Engineer: The target is peptide methionine sulfoxide reductase from Alphaproteobacteria: MSADDMKAFIAALDRLPTGYGEGSYRGVRWGATLSVSADAKRRWLWGEALDGSFTVSFNLYMLAAGPALRPCEMPAADVIAFVLGYVPDAAA

The starting antibody Fv is: VH: QVQLVQSGAEVKKPGASVKVSCKASGYTSPGFTNHWVRQAPGQGLEWMGRIGALSGYTKYAPRLQDRVTMTRDTSTSTVYMELSSLRSEDTAVYYCARWQFDEENPGSLKYYWGQGTTVTVSS VL: DVVMTQSPLSLPVTLGQPASISCKSSQSLLHSDGETYLNWFQQRPGQSPRRLIYKVSNRLSGVPDRFSGSGSGTDFTLKISRVEAEDVGVYYCMQIPQNLWTFGQGTRLEIK

In silico complex, binder last:
Amino acid sequence: MSADDMKAFIAALDRLPTGYGEGSYRGVRWGATLSVSADAKRRWLWGEALDGSFTVSFNLYMLAAGPALRPCEMPAADVIAFVLGYVPDAAA
Amino acid sequence: QVQLVQSGAEVKKPGASVKVSCKASGYTSPGFTNHWVRQAPGQGLEWMGRIGALSGYTKYAPRLQDRVTMTRDTSTSTVYMELSSLRSEDTAVYYCARWQFDEENPGSLKYYWGQGTTVTVSS
Amino acid sequence: DVVMTQSPLSLPVTLGQPASISCKSSQSLLHSDGETYLNWFQQRPGQSPRRLIYKVSNRLSGVPDRFSGSGSGTDFTLKISRVEAEDVGVYYCMQIPQNLWTFGQGTRLEIK
Repeated sequence: MSADDMKAFIAALDRLPTGYGEGSYRGVRWGATLSVSADAKRRWLWGEALDGSFTVSFNLYMLAAGPALRPCEMPAADVIAFVLGYVPDAAA
Repeated sequence: QVQLVQSGAEVKKPGASVKVSCKASGYTSPGFTNHWVRQAPGQGLEWMGRIGALSGYTKYAPRLQDRVTMTRDTSTSTVYMELSSLRSEDTAVYYCARWQFDEENPGSLKYYWGQGTTVTVSS
Repeated sequence: DVVMTQSPLSLPVTLGQPASISCKSSQSLLHSDGETYLNWFQQRPGQSPRRLIYKVSNRLSGVPDRFSGSGSGTDFTLKISRVEAEDVGVYYCMQIPQNLWTFGQGTRLEIK
């Protein structure tokens, strides 16, 4: 993953609301929970398609050597596509 | 440590229903998916379905979807599985299971299983 | 729908001897990232299952090194290099395609 691609990923991730929320990805309804550590050095997300078809999960660590994406036993490409393409519902 | 504690053993007659509970303790975010798996005597594991602990969204195994209902109570971190129209072949040990991030091994998951609940269906 | 088929279904073994368990999937489990997300679980008598191996060959913490996993595509193997009494139980291969759990039928390992 290039440095430019990582910056785009982090920017997309930082636009997502923290906590549990719902939204859309590729025409399917999803639930997602985004969490951020108190020191802001770890972000983690658990997402699931509400039709039961897919899940997404990962950690993002802000290390001295740079940001590190750690998918949870799943392909990085699926994590990246989700974060870039997921549209959360508007806040009420 | 996350622990999953299930409700106690049940004896039921054919045609009745059973509702098994699974309470999670030792964590603050119930956003992960909870699964139910059963095992008849001398048989392998059968996946029954899943429920999102926060979303409440369910997906059931096709063989069971007409008889199984899964629910949750976010205030008590508890999920439930109810099986209706019980038959003798529903005699099994029922397990709840869930996964969460492995804080010590980035990129891995930890899987937790309840102790199991024996349901016996007999006339 | 992916079907996981294990063999043998019953495996009597003499203490200290090796054991080998096969798992075959009806479709390739190879993902586009070049990885295979195949797990092995152990269920000791009277206990709930626990995971031994993930991604074909990676042992979980606390799993003895006598357990090893291998394979690719549709064919996978769990080996125990020297069976011990505490290894008695049922072994399952498992995959989690998009949060849908699919188990093999299980292989019951017994000491003869």

Analyst: All structures and changes in binding here come from computation, not measurement.

Engineer: Numbering each chain sequentially, with H: for heavy, L: for light and target residues unprefixed, what does H:R50I + L:D33P do?

Analyst: H:Arg50 forms a salt bridge with Glu48, and L:Asp33 rests on Pro75. The variant is predicted to bind worse. Isoleucine only grazes Gly52 and proline makes no lasting contact; losing the charge pair probably contributes.

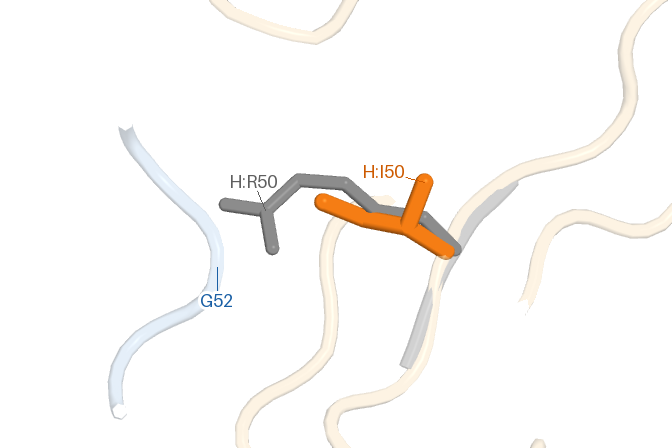
H:R50I near Gly52, with the old side chain gray, the new one orange and target residues blue. In every panel, a dashed line is a polar contact in that particular model; only those that persist from model to model count as bonds in the text.

Engineer: What about H:G31V + H:P106S + L:H31M?

Analyst: H:Gly31 brushes Thr33 and Trp46, H:Pro106 lies against Tyr61, and L:His31 skims Pro75. Predicted binding is about unchanged, so the parent sequence stays. Serine keeps Tyr61, while valine and methionine pack more closely, apparently without net benefit.

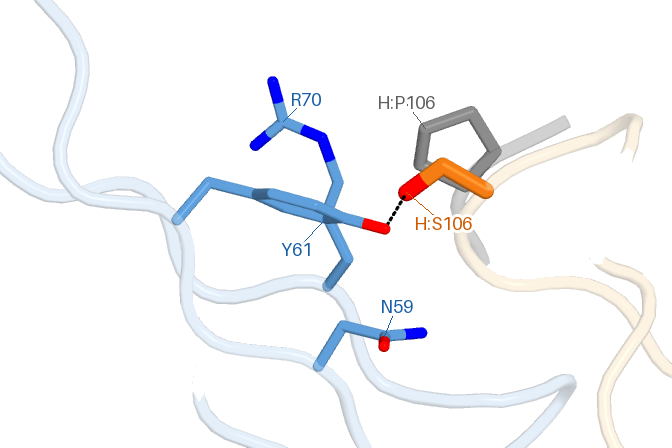
H:P106S with Asn59, Tyr61 and Arg70.

Engineer: And H:F101K + H:S108R + L:D33T + L:Y54D?

Analyst: H:Phe101 in CDR-H3 nestles among Trp44, Ser57, Phe58 and Cys72. H:Ser108 and L:Tyr54 graze Glu73, and L:Asp33 meets Pro75. This comes out far behind in the prediction. No reliable pose emerges, though a charge in that largely hydrophobic patch is a plausible liability.

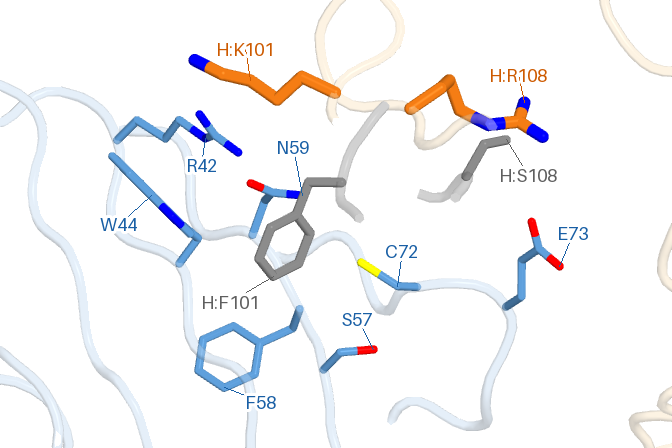
H:F101K + H:S108R laid onto the parent pose, near Trp44, Phe58, Cys72 and Glu73.

Engineer: How does H:Y57K + L:Y54G + L:N99Q fare?

Analyst: H:Tyr57 in CDR-H2 covers Leu50, L:Tyr54 brushes Glu73, and L:Asn99 contacts Thr55. The set is computed to be unfavorable. Lysine moves to Asp51 and Gly52, both light-chain contacts fade, and H:Thr33 loses its Glu48 hydrogen bond. Any of these could matter.

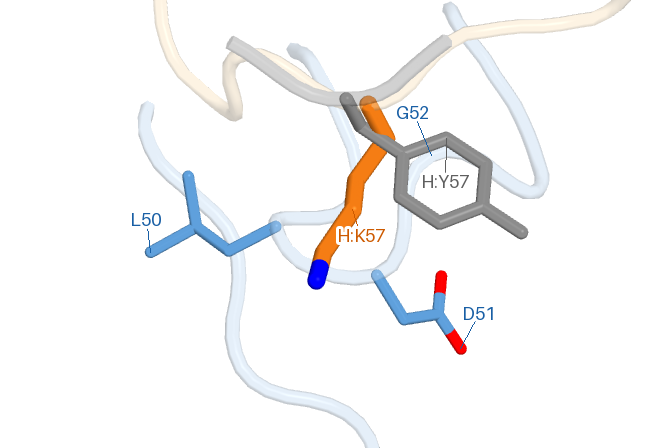
H:Y57K beside Leu50, Asp51 and Gly52.

Engineer: What happens with H:G52L + H:Y57F + H:L109W?

Analyst: H:Gly52 skims Glu48, H:Tyr57 covers Leu50, and H:Leu109 sits against Cys72 and Glu73. These substitutions are predicted to be tolerated, without gain, and are not kept. All three add contacts, but the pose shifts and H:Glu103 loses its Arg42 salt bridge, perhaps offsetting them.

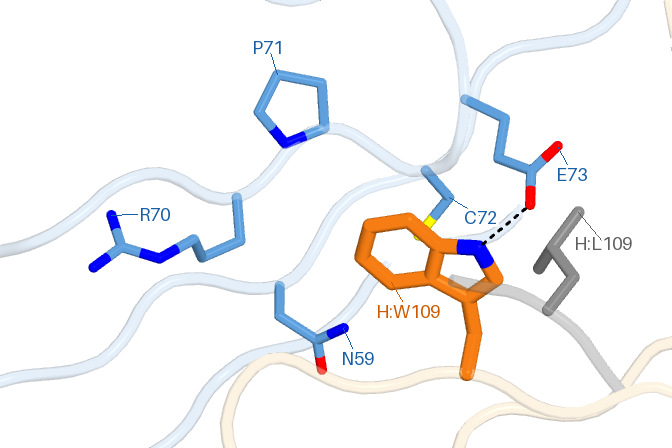
H:L109W with Pro71, Cys72 and Glu73.

Engineer: And H:G31Y + H:S55M + L:N99H?

Analyst: H:Gly31 grazes Thr33 and Trp46, H:Ser55 meets Tyr20 and hydrogen-bonds to Glu48, and L:Asn99 touches Thr55. The variant scores below the parent sequence. Tyrosine adds packing and methionine reaches Gly31 and Leu50, but histidine disengages. Glu48 loses its bonds to H:Ser55 and H:Thr33, a likely cost.

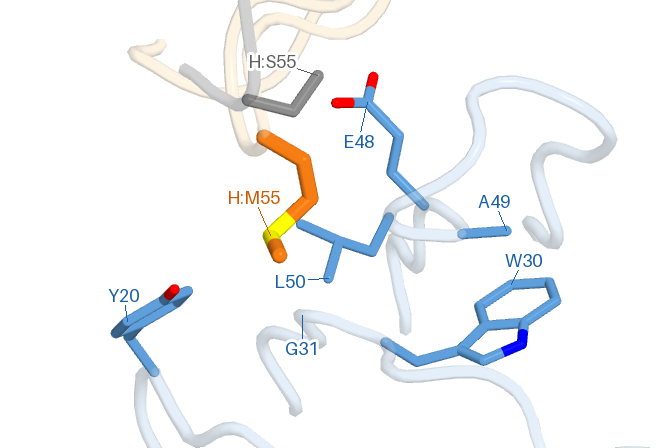
H:S55M among Tyr20, Gly31, Glu48 and Leu50.

Engineer: What of H:F32L + H:F101M + L:I96W?

Analyst: H:Phe32 leans on Trp46, H:Phe101 occupies the patch around Trp44 and Cys72, and L:Ile96 has no stable contact. This is predicted to be advantageous and becomes the parent sequence. Leucine keeps Trp46, methionine keeps Trp44 and Cys72, and tryptophan just reaches Glu73 and Met74. Hydrophobic packing survives, but no substitution can be credited alone.

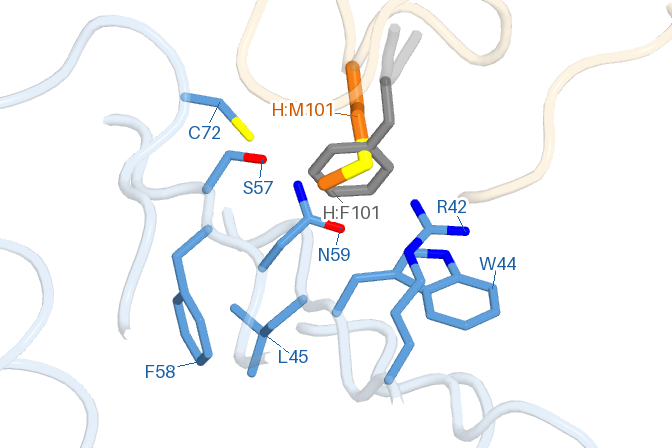
H:F101M with Trp44, Ser57, Phe58 and Cys72.

Engineer: From there, H:S55T + H:G107F?

Analyst: H:Ser55 now hydrogen-bonds to the Leu50 backbone, and H:Gly107 skims Asn59 and Pro71 through Glu73. The pair is computed to be strongly unfavorable. Threonine packs without that bond, while phenylalanine meets Arg70 and bonds to Glu73 through its backbone. H:Leu32 and H:Leu109 both lose Trp46, suggesting the added bulk disturbs the fit.

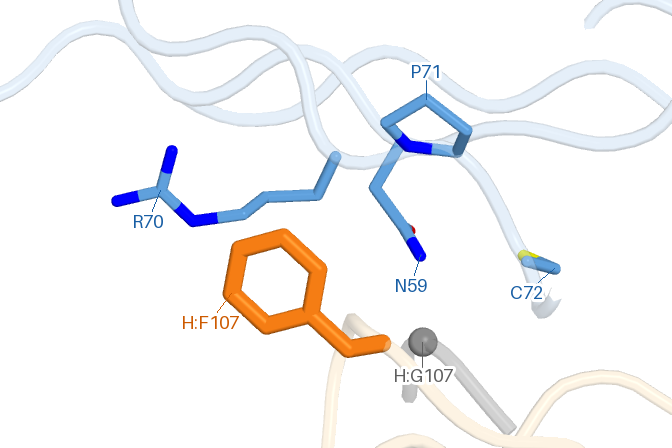
H:G107F near Asn59, Arg70, Pro71 and Cys72.

Engineer: How about H:L32V + H:Y57N?

Analyst: H:Leu32 contacts Trp46, and H:Tyr57 spans Leu50 and Asp51. The variant comes out behind in the prediction. Asparagine keeps only Leu50, and valine hardly reaches Trp46, possibly being too short.

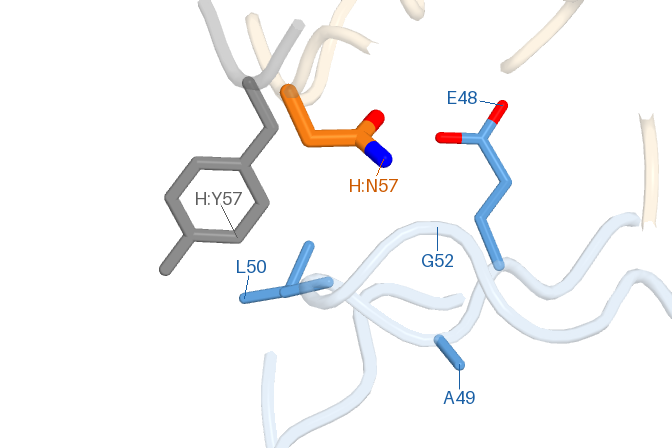
H:Y57N with Glu48, Leu50 and Gly52.

Engineer: And H:G107D + H:L109I + L:Q98N?

Analyst: H:Gly107 brushes the Glu73 loop, H:Leu109 touches Trp46, Cys72 and Glu73, and L:Gln98 grazes Gly52 and Ser53. This scores below the parent sequence. Aspartate gains a backbone bond to Glu73 and asparagine skims Phe54, but isoleucine loses Trp46, perhaps because it branches differently.

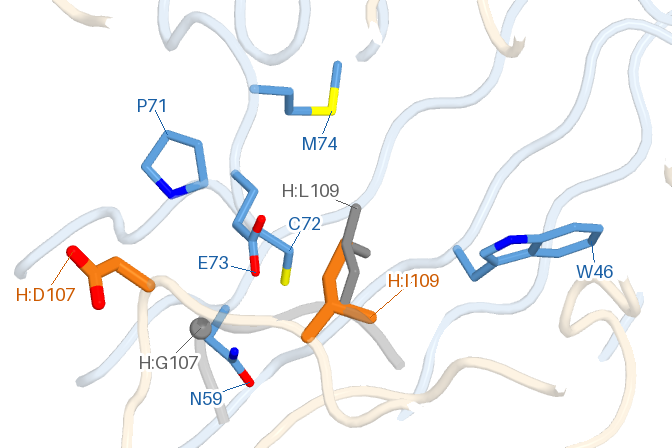
H:G107D + H:L109I near Trp46, Cys72 and Glu73.

Engineer: What does H:L32T + H:S55I do?

Analyst: H:Leu32 rests on Trp46, and H:Ser55 bonds to the Leu50 backbone. The pair is predicted to be damaging. Threonine scarcely meets Trp46, while isoleucine lies against Tyr20, Glu48 and Leu50. That packing may not repay the lost hydroxyl and looser Trp46 contact.

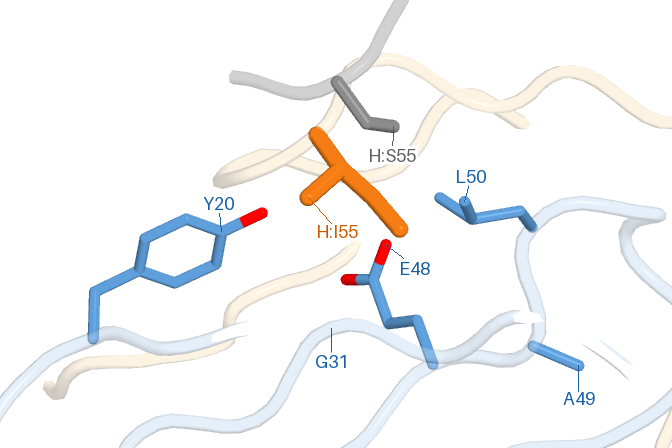
H:S55I among Tyr20, Glu48 and Leu50.

Engineer: And H:S29H + H:L54K?

Analyst: H:Ser29 in CDR-H1 hydrogen-bonds to Thr33, and H:Leu54 touches Tyr20. Predicted to bind better, this variant becomes the parent sequence. Histidine settles against Trp46 and lysine forms a salt bridge with Glu22; either ring packing or charge pairing could explain it.

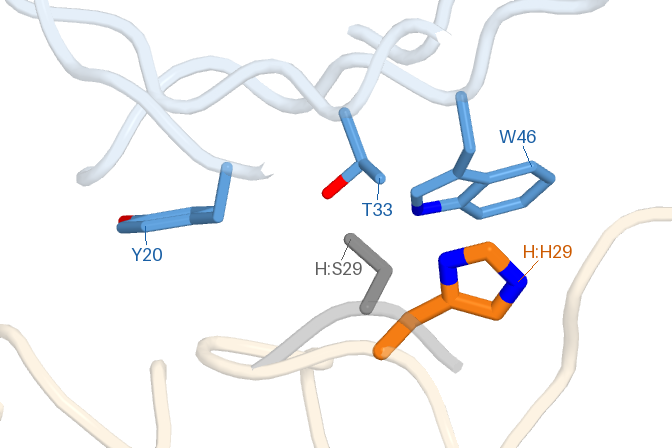
H:S29H with Tyr20, Thr33 and Trp46.

Engineer: What about H:A53S + H:M101F?

Analyst: H:Ala53 has no lasting contact, while H:Met101 touches Trp44, Trp46, Phe58 and Cys72. The combination is computed to be unfavorable. Serine stays unengaged, and phenylalanine keeps only Trp44 and Cys72. The Glu22 salt bridge and H:Thr33's bonds to Glu48 also disappear, probably adding to the cost.

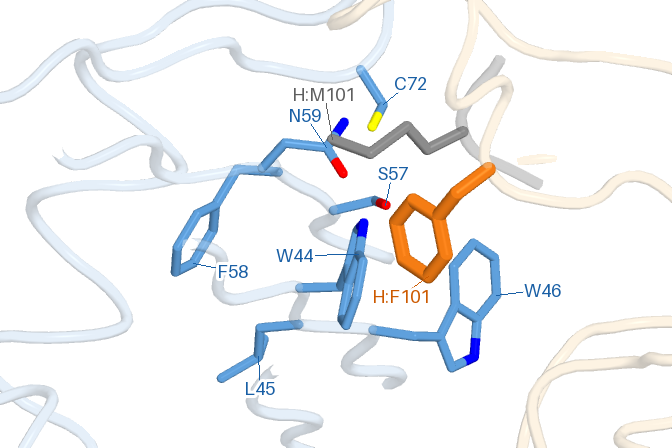
H:M101F beside Trp44, Trp46, Phe58 and Cys72.

Engineer: And H:L32H + H:G52F + H:W99K + H:M101F?

Analyst: H:Leu32, H:Trp99 and H:Met101 all contact Trp46, and H:Gly52 brushes Leu50. This scores below the parent sequence. The Trp46 contacts persist and H:Phe52 adds packing around Tyr20 and Glu48, so the contacts do not explain the result.

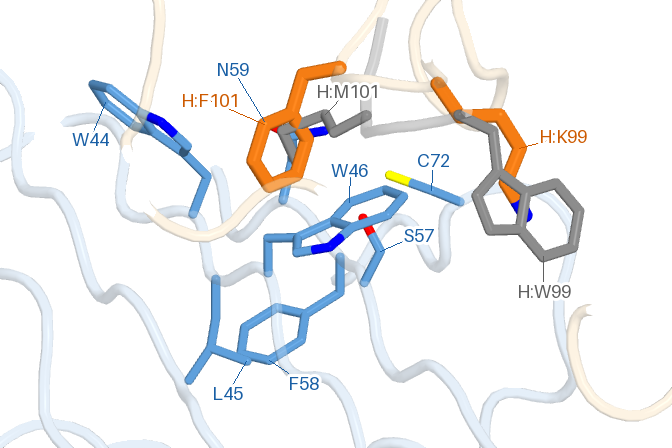
H:W99K + H:M101F near Trp44, Trp46 and Cys72.

Engineer: How does H:A53S + H:Y57A + H:M101F fare?

Analyst: H:Ala53 is unengaged, H:Tyr57 covers Leu50 and Asp51, and H:Met101 fills the Trp44 patch. This comes out ahead in the prediction and is carried forward. The pose shifts, with alanine on Leu50 and phenylalanine on Trp44, Leu45 and Cys72. The other two substitutions fell behind without H:Y57A, so it makes the difference here, perhaps by giving the binder room to resettle.

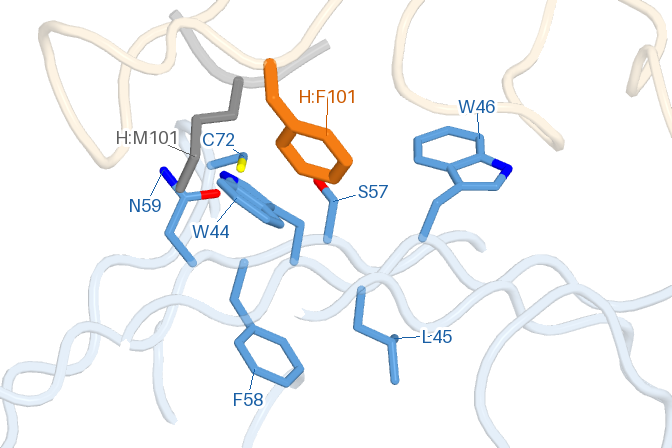
H:M101F with Trp44, Leu45 and Cys72.

Engineer: What of H:G52K + H:F101W + L:Y37N?

Analyst: H:Gly52 grazes Glu48, H:Phe101 meets Trp44, Leu45 and Cys72, and L:Tyr37 lies along Glu73, Met74 and Pro75. The variant is predicted to bind far worse. Lysine pairs with Glu48 in a shifted pose, but tryptophan loses Cys72 and asparagine disengages. Loosening the hold on that target loop is a likely cause.

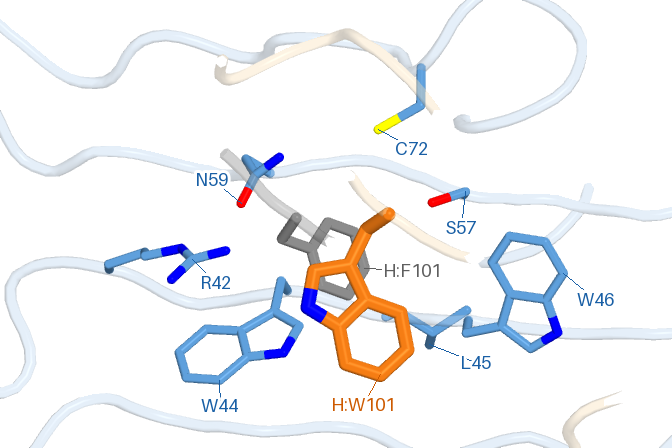
H:F101W near Trp44, Trp46 and Cys72.

Engineer: And H:H29S + H:L32F + H:W99E + H:G107S?

Analyst: H:His29 touches Trp44, H:Leu32 and H:Trp99 contact Trp46, and H:Gly107 skims the Glu73 loop. The set is computed to be favorable and becomes the parent sequence. H:Ser29 and H:Phe32 contribute little contact, while glutamate keeps Trp46. H:Ser107 pairs backbones with Glu73, and H:Thr33 hydrogen-bonds to Trp46 and Glu48; these bonds may outweigh the lost packing.

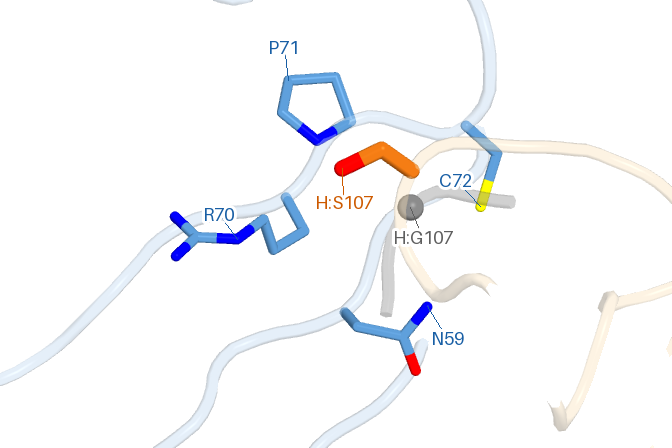
H:G107S with Asn59, Arg70, Pro71 and Cys72.

Engineer: What does H:F32R + H:A57Y do?

Analyst: H:Phe32 brushes Trp46 and Glu48, and H:Ala57 rests on Leu50. The pair scores below the parent sequence. Arginine bonds to Ser57 and tyrosine to the Asp51 and Gly52 backbones, but H:Thr33 loses its bonds to Trp46 and Glu48, apparently a poor trade.

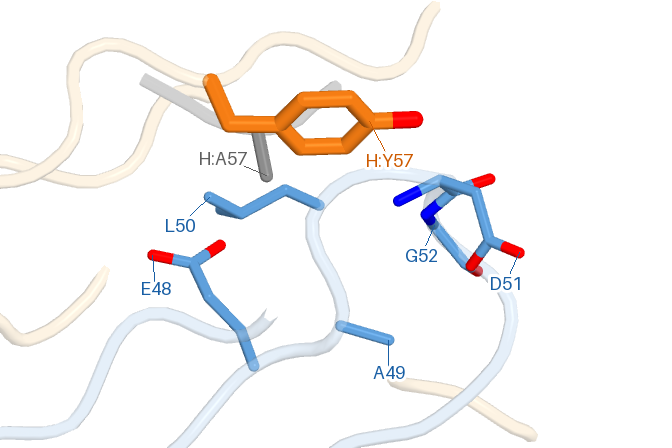
H:A57Y beside Leu50, Asp51 and Gly52.

Engineer: Which design is best overall?

Analyst: The one produced by H:H29S + H:L32F + H:W99E + H:G107S, predicted to bind far better than the start, with a confidently modelled interface. After reversions, it carries H:A53S + H:L54K + H:Y57A + H:W99E + H:G107S + L:I96W.

Its sequence is: VH: QVQLVQSGAEVKKPGASVKVSCKASGYTSPGFTNHWVRQAPGQGLEWMGRIGSKSGATKYAPRLQDRVTMTRDTSTSTVYMELSSLRSEDTAVYYCAREQFDEENPSSLKYYWGQGTTVTVSS VL: DVVMTQSPLSLPVTLGQPASISCKSSQSLLHSDGETYLNWFQQRPGQSPRRLIYKVSNRLSGVPDRFSGSGSGTDFTLKISRVEAEDVGVYYCMQWPQNLWTFGQGTRLEIK

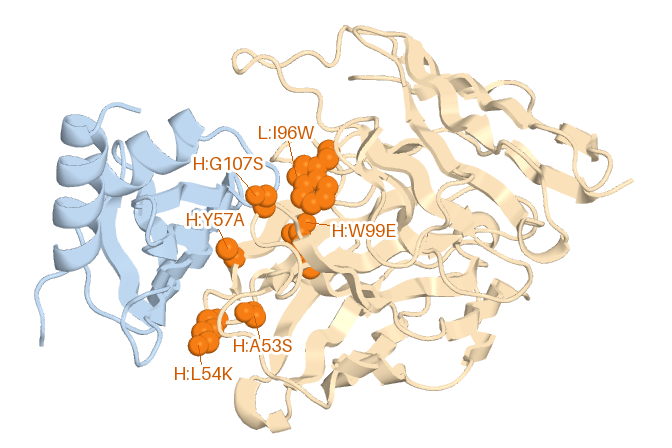
The final complex, with the target pale blue, the binder pale orange and side chains differing from the start as orange spheres.

Engineer: What does this target want from a binder?

Analyst: The predictions favor phenylalanine or methionine at H:101 against Trp44 and Cys72, H:Leu109 between Trp46 and Glu73, and L:Tyr37 along Glu73 to Pro75. Around that core they favor polar partners: H:Thr33 and H:Ser55 for Glu48, H:Arg50 for the Gly52 backbone, H:Glu103 for Arg42 and L:Arg51 for Glu73. Small residues suit H:107 and, in the final setting, H:57, while H:32 does best with leucine or phenylalanine.

They disfavor variants with lysine or tryptophan at H:101, anything larger than serine at H:55 or H:107, or loss of H:Arg50 or L:Tyr37. Because substitutions came in groups, these preferences are inferences, and extra contacts alone do not ensure better predicted binding.